Student: The target is a LytR/AlgR family response regulator transcription factor from Flavihumibacter.

Target sequence: MKELVFRTAGKWELVLQEEIQYIESCNKLSKVVTVHREYLLSTPLQVLADHLPPDLFIKVHRSFIVSKLHIRGISKGSVLVADKELPISRLGRSELKQKCRMFV

Starting nanobody: QVQLVESGGGSVQAGGSLRLSCAASGKSLSTYDAGWFRQAPGKEREGVAALFYLDGGIYYADSVKGRFTVSLDNAKNTVYLQMNSLKPEDTALYYCAAIRPHPGVAVYTPSDIYWGQGTQVTVSA

Modelled complex:
């Protein structure tokens, strides 16, 4: 397993990469949504996109990074990640097609 | 480039004490975040204690506050965990970690994290 360590509110949190479903930009913070809980990071979304493994984490919209492992469906303007439908940009759709087996 | 070797684990009765050591080679820990995680059987690995380089912060998990002390000996390039008043709930595999901190970044990937091999601590009732 590949571990990430988050520093949140002065604590060390260990989060497995495969547990992360998606990451959402929230007022200059990044909300990491996992199968267990959510984490708020002071790291901007684009910085996370540059740091995280690009084969697993895909920035699909200015406000969203998704995990390839948790994609359940892809449509013209959105991606279903776990149970949530997230918007994707035109550039994000191209990147998904490149890195994932695309449907439609 | 940083290698971490833990020692000092073992078996002890409840109420006892152990001191874990984590000797580092390759780079000085004085510019790293350094500390300890643990993993009990059937549980996720959790942070126990840490020294944070950039802001000088010290972290302890609530379950160990007042009983455990993390420290760094720069001359020996070694981070320690002094564990007092041990409880059966402290039984776990303890891992030393060293993390290269970056200003403004609160997430660390495997390329930023160095792990020791783990040392077992067993506390019997």
């Amino acid at each position: 397993m590949k571990e990430l360590v988050f520093r949140t509110a002065g604590k060390w949190e260990l989060v497995l990469q495969e547990e992360i479903q998606y990451i959402e930009s929230c007022n200059k913070l990044s909300k990491v949504v996992t199968v267990h809980r959510e984490y708020l990071l002071s790291t901007p979304l684009q910085v996370l996109a540059d740091h995280l493994p690009p084969d697993l984490f895909i920035k699909v919209h200015r406000s969203f990074i998704v995990s390839k492992l948790h994609i359940r469906g892809i449509s013209k303007g959105s991606v279903l990640v776990a149970d949530k439908e997230l918007p994707i940009s035109r550039l994000g759709r191209s990147e998904l097609k490149q890195k994932c087996r695309m449907f439609v | 480039q940083v290698q971490l070797v833990e020692s000092g684990g073992g078996s002890v009765q409840a109420g006892g004490s152990l001191r874990l050591s984590c000797a580092a080679s390759g780079k000085s820990l004085s510019t790293y975040d350094a500390g300890w995680f643990r993993q009990a059987p059937g549980k996720e690995r959790e942070g126990v204690a840490a020294l944070f380089y950039l802001d000088g912060g010290i972290y302890y998990a609530d379950s160990v506050k007042g009983r455990f002390t993390v420290s760094l000996d720069n001359a020996k390039n070694t981070v320690y965990l002094q564990m007092n008043s041990l409880k059966p709930e402290d039984t776990a595999l303890y891992y030393c970690a060293a993390i290269r901190p970056h200003p403004g970044v609160a997430v660390y990937t495997p390329s930023d994290i160095y792990w020791g091999q783990g040392t077992q601590v067993t506390v019997s009732a």

Tutor: However plausible, all structures and binding effects here are predicted rather than measured.

Student: What happens in the first round, with the nanobody's Phe52 to Leu, numbering sequentially along each chain?

Tutor: It ranks lower than the starting design, which remains the parent sequence. In CDR2, Phe52 lies against the target's Arg7 and Trp12, whereas the Leu variant cannot be placed reliably. A flat aromatic ring probably suits those broad side chains better.

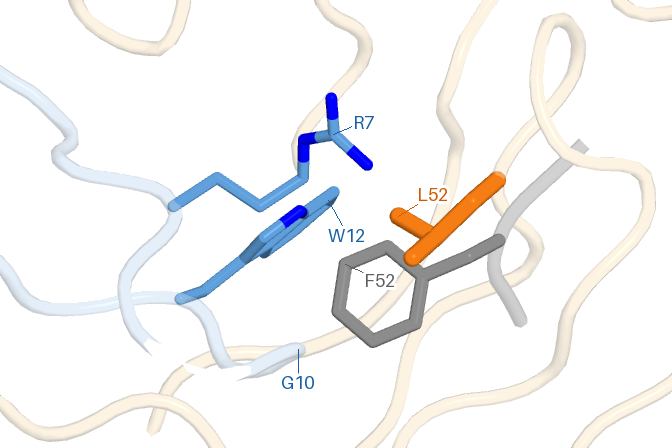
Phe52 to Leu near the target's Arg7 and Trp12, with the old side chain gray, the new one orange and target residues blue. In every panel, a dashed line is a polar contact in that particular model; the text follows the consensus of the predictions, so the two can differ.

Student: What about Val107 to Ile, in CDR3?

Tutor: That ranks lower. Val107 nestles among the target's Leu4, Phe6 and Leu48. With Ile the binding position is uncertain, so I can only infer that this hydrophobic spot has little spare room.

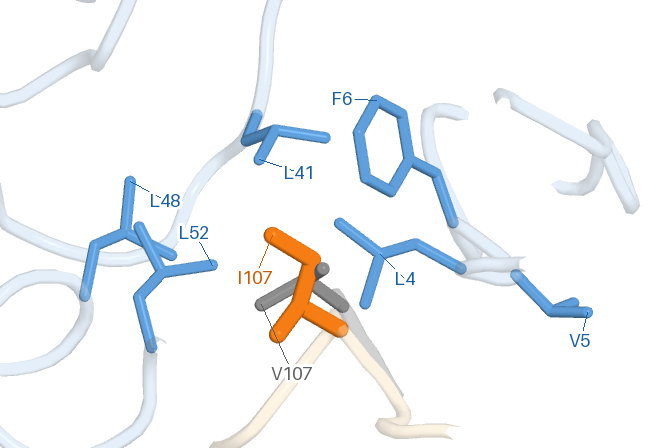
Val107 to Ile, with target residues including Leu4, Phe6 and Leu48.

Student: And Gly104 to Asn?

Tutor: The design ranks lower and has no dependable modelled arrangement. Gly104 only grazes the target's Thr43, so contacts explain little. CDR3 may need glycine's backbone freedom here.

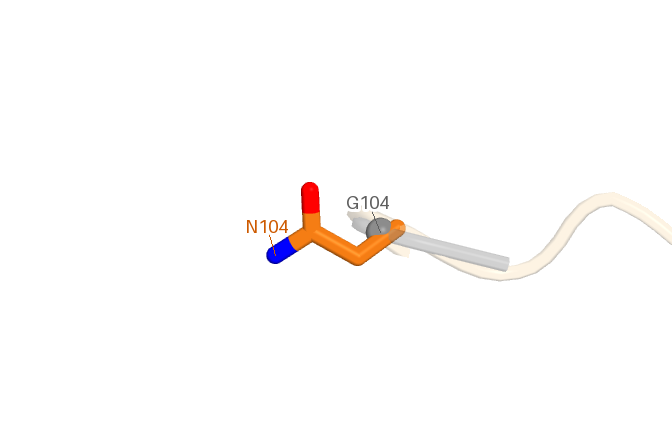
Gly104 to Asn, with no target residue close enough to be drawn.

Student: Suppose Gly104 to Asn comes together with Asp33 to Ser.

Tutor: The pair also ranks lower, with its placement unresolved. Asp33, in CDR1, just brushes the target's Trp12 in the parent sequence. Asn104 is unfavorable alone, and Ser33 does not rescue it.

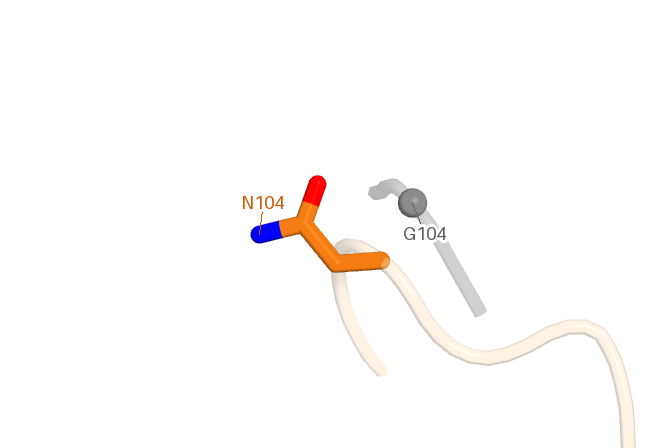
Gly104 to Asn, without any target residue near enough to show.

Student: How does Thr109 to Val fare?

Tutor: It ranks higher and becomes the parent sequence. Both side chains at this CDR3 position rest on the target's Leu4. Valine keeps threonine's shape but replaces the hydroxyl with a methyl, which likely suits that nonpolar neighbor.

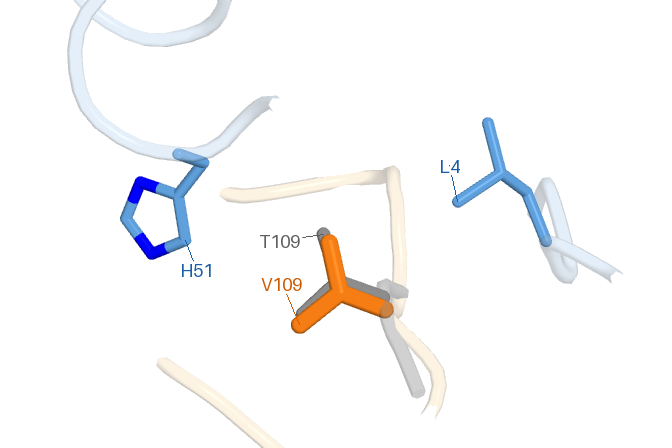
Thr109 to Val beside the target's Leu4 and His51.

Student: What does Asp33 to Ser do by itself?

Tutor: It ranks lower. Ser, like Asp, hardly reaches the target's Trp12. The nanobody's Val109 gains contact with target Leu52, while its Ala97 loses Trp12. Asp33 might support the surrounding loops, but the contacts give no clear cause.

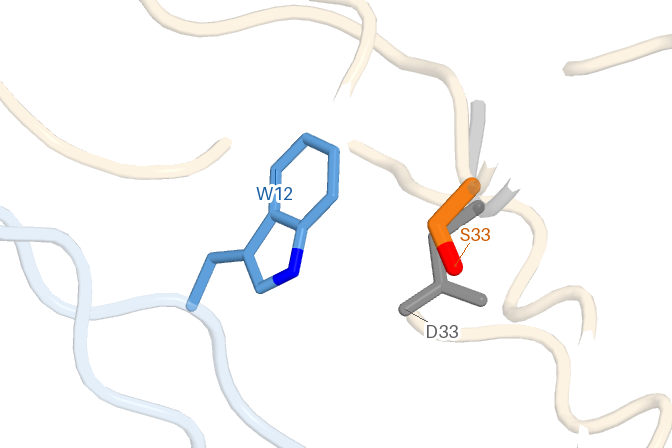
Asp33 to Ser near the target's Trp12.

Student: And Tyr108 to Trp, in CDR3?

Tutor: This one ranks lower. Trp keeps the backbone hydrogen bond and packing with the target's Val5, and adds contact with its Phe6 and Arg7. Elsewhere, the nanobody's Tyr59 gains target Trp12 and Val109 gains target Pro53, but Ala97 loses Trp12. The larger ring may displace its neighbors, so touching more need not mean fitting better.

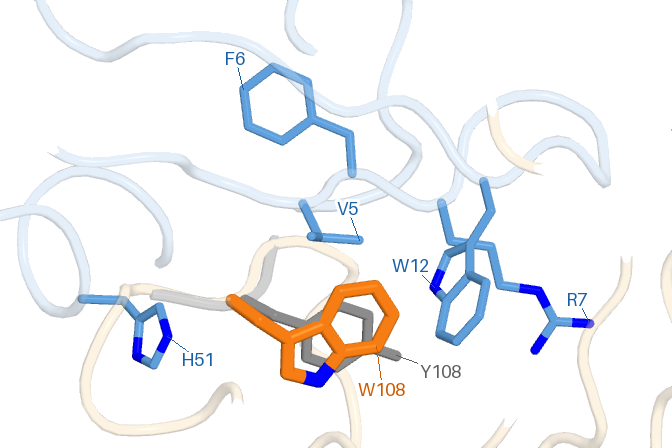
Tyr108 to Trp, with target residues including Val5, Phe6 and Arg7.

Student: What comes of Asp55 to Lys with Ile113 to Val?

Tutor: Together they rank far lower. Asp55, in CDR2, forms a salt bridge with the target's Arg7, while Lys finds no lasting partner. In CDR3, Val113 still touches target Val5, but Tyr108 stops packing there, among other shifts. Putting a positive charge near arginine is the likeliest cause, though neither mutation is tested alone.

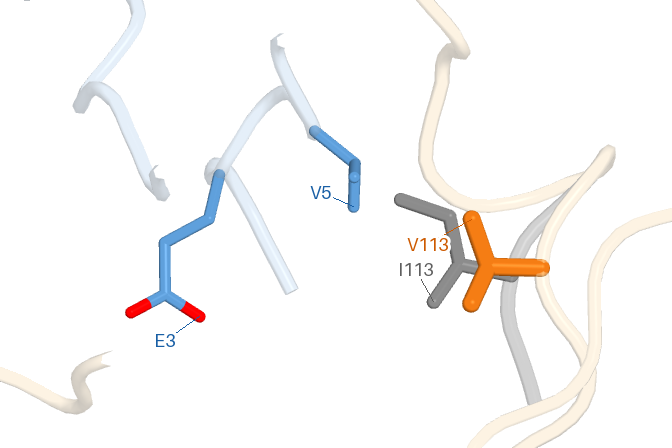
Ile113 to Val near the target's Glu3 and Val5.

Student: How about Ala106 to Asp, in CDR3?

Tutor: The result ranks higher and is carried forward. Ala106 already hydrogen bonds through its backbone to the target's Arg7 and Thr43. Asp keeps those bonds, touches target Leu41, and adds hydrogen bonds to both backbone and side chains of target Ser42 and Thr43. That loop offers the donors a carboxylate needs, which probably explains the gain. The nanobody's Val109 also reaches target His51 and Leu52, although framework Glu44 loses a salt bridge to target Arg37 and sits near the like-charged Glu19.

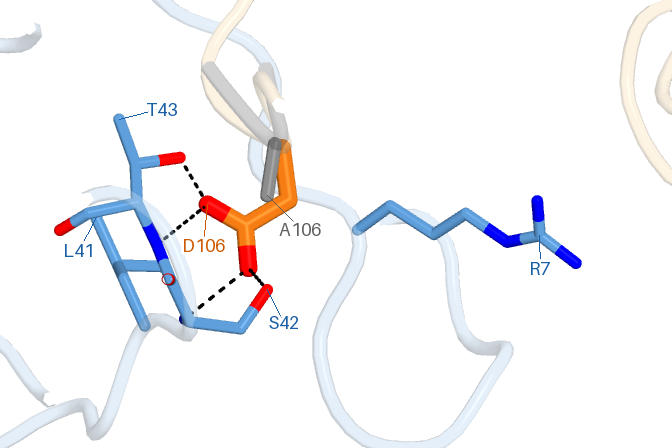
Ala106 to Asp with the target's Arg7, Leu41, Ser42 and Thr43.

Student: What about Ile99 to Leu plus Val105 to Ile, both in CDR3?

Tutor: This combination ranks higher, giving a new parent sequence. Leu99 retains contact with the target's Val5 and Trp12, though the nanobody's Ala97 loses Trp12. Where Val105 meets only target His51, Ile also reaches Thr43 and Val47. Better coverage of that helix is a plausible reason, but the credit belongs to the pair.

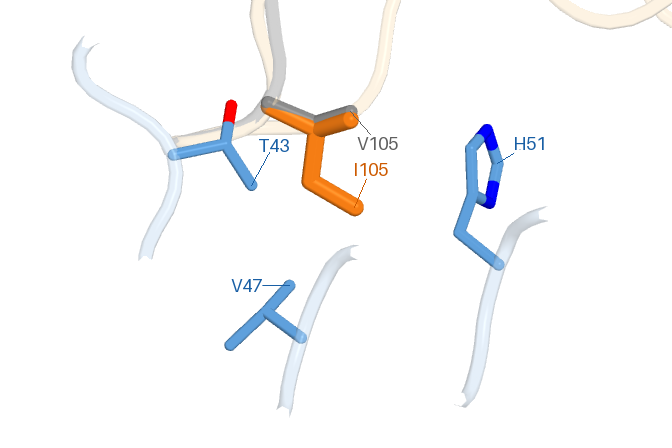
Val105 to Ile against the target's Thr43, Val47 and His51.

Student: And His102 to Ser with Asp112 to Gly?

Tutor: They rank lower. From CDR3, His102 leans on the target's His51 and Asp112 hydrogen bonds to it. Neither smaller replacement keeps a stable contact, and Val109 loses target Leu52. Loosening the hold on the helix probably costs the design, though the mutations' shares are unknown.

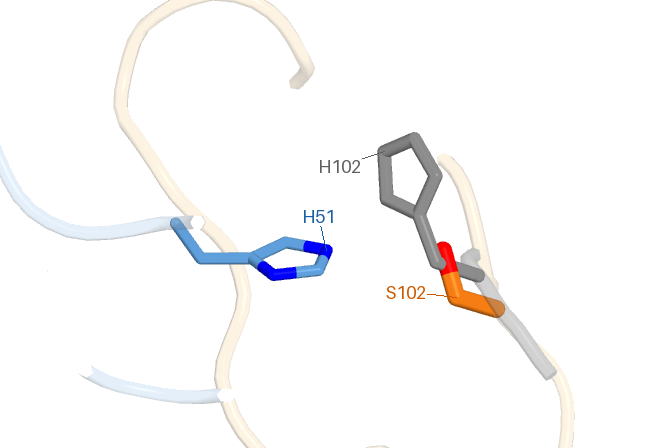
His102 to Ser near the target's His51.

Student: Does Tyr59 to Trp, in CDR2, change anything?

Tutor: It ranks about level, so Tyr stays. Both rings cover the target's Gly10 and Lys11. Trp also reaches target Trp12, and the nanobody's Phe52 picks up Gly10, without evident benefit. Either ring seems adequate.

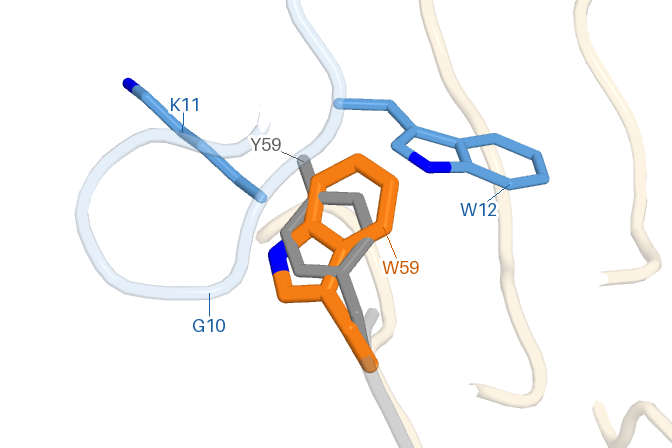
Tyr59 to Trp beside the target's Gly10, Lys11 and Trp12.

Student: What of Phe52 to Ile with Ile105 to Leu?

Tutor: That design ranks lower. Ile52 still meets the target's Arg7 and Trp12, and Leu105 its Thr43, Val47 and His51, so the partners don't explain it. Losing the ring at 52 would fit the earlier Leu result, but the altered branching at 105 could also matter.

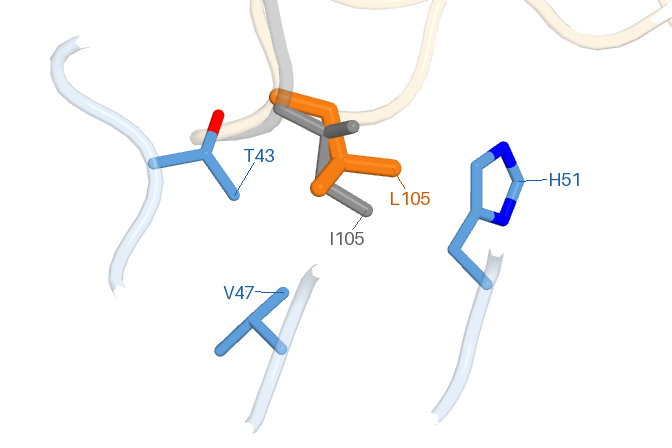
Ile105 to Leu with the target's Thr43, Val47 and His51.

Student: And Tyr108 to Phe?

Tutor: The ranking is essentially unchanged, and Tyr is kept. Phe preserves the backbone hydrogen bond and packing with the target's Val5, suggesting the hydroxyl contributes little.

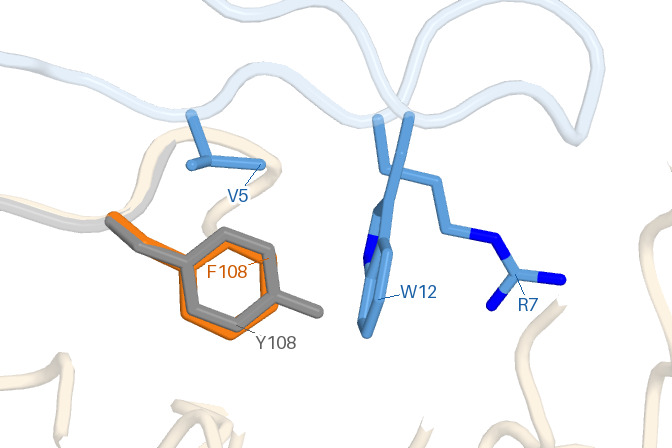
Tyr108 to Phe near the target's Val5, Arg7 and Trp12.

Student: Where does Ile113 to Met land?

Tutor: About even with the parent sequence, which stays. Both residues lie against the target's Leu4 and Val5, so this spot appears to accept different hydrophobic shapes.

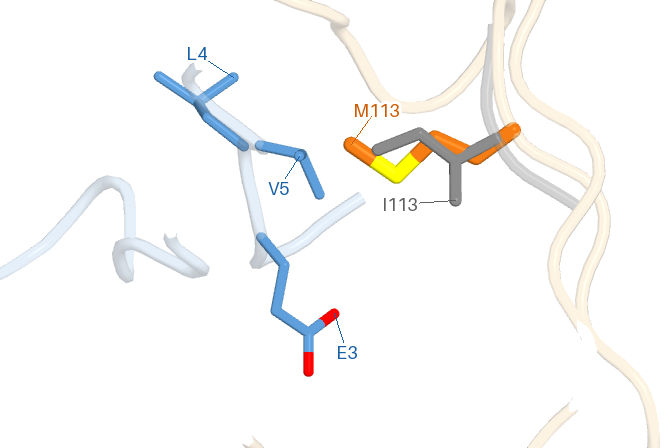
Ile113 to Met alongside the target's Glu3, Leu4 and Val5.

Student: What about Ile105 to Thr?

Tutor: It ranks lower. Thr keeps contact with the target's Thr43 but loses Val47 and His51. A shorter, more polar side chain apparently covers the helix poorly.

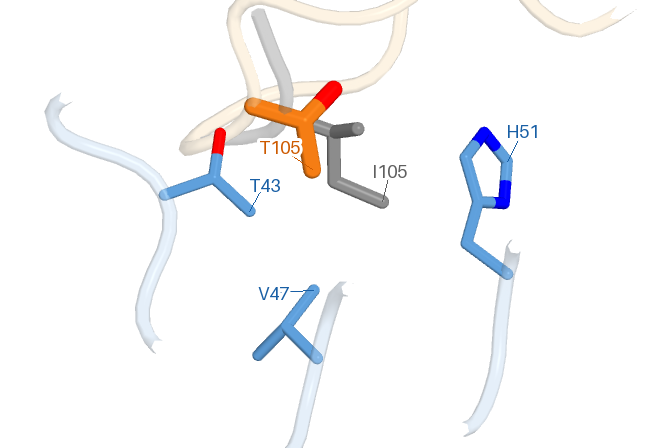
Ile105 to Thr near the target's Thr43, Val47 and His51.

Student: Which design is best overall?

Tutor: The one carrying Thr109 to Val, Ala106 to Asp, Ile99 to Leu and Val105 to Ile. It ranks far higher than the start, with a confidently predicted interface.

Final sequence: QVQLVESGGGSVQAGGSLRLSCAASGKSLSTYDAGWFRQAPGKEREGVAALFYLDGGIYYADSVKGRFTVSLDNAKNTVYLQMNSLKPEDTALYYCAALRPHPGIDVYVPSDIYWGQGTQVTVSA

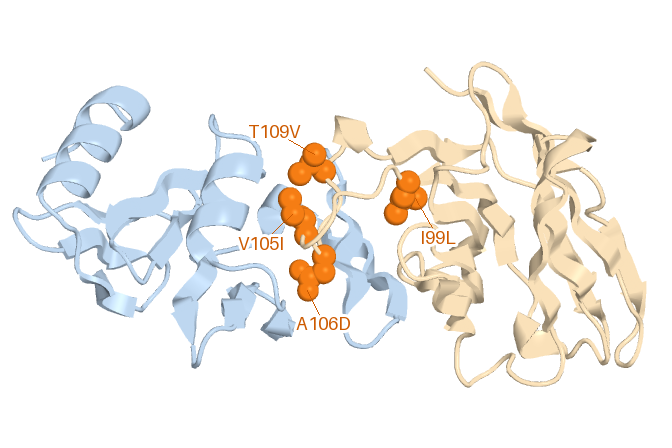
The whole final complex, with the target pale blue, the binder pale orange and side chains that differ from the start as orange spheres.

Student: So what does this target want from a binder?

Tutor: The predictions favor a CDR3 whose backbone, at 106 and 108, pairs with the target strand at Arg7 and Val5. Its side chains do best with Asp106 for the target's Ser42 and Thr43, Val107 and Val109 for the hydrophobic patch around Leu4, Phe6 and Leu48, and Ile105, His102 and Asp112 around His51. Tyr or Phe serves at 108, and Ile or Met at 113.

Around the target's Arg7 and Trp12, they favor an aromatic 52, an acidic 55 and a hydrophobic 99, with Tyr or Trp at 59 nearby. Framework Phe37, Arg45 and Trp115 cover target Leu14 in the model, though they are never varied.

They argue against extra bulk at 107 or 108, Thr at 105 or 109 and, with less certainty, a positive charge at 55 or trimming 102 and 112 together. They also favor keeping Gly104 and Asp33, despite how little either touches the target.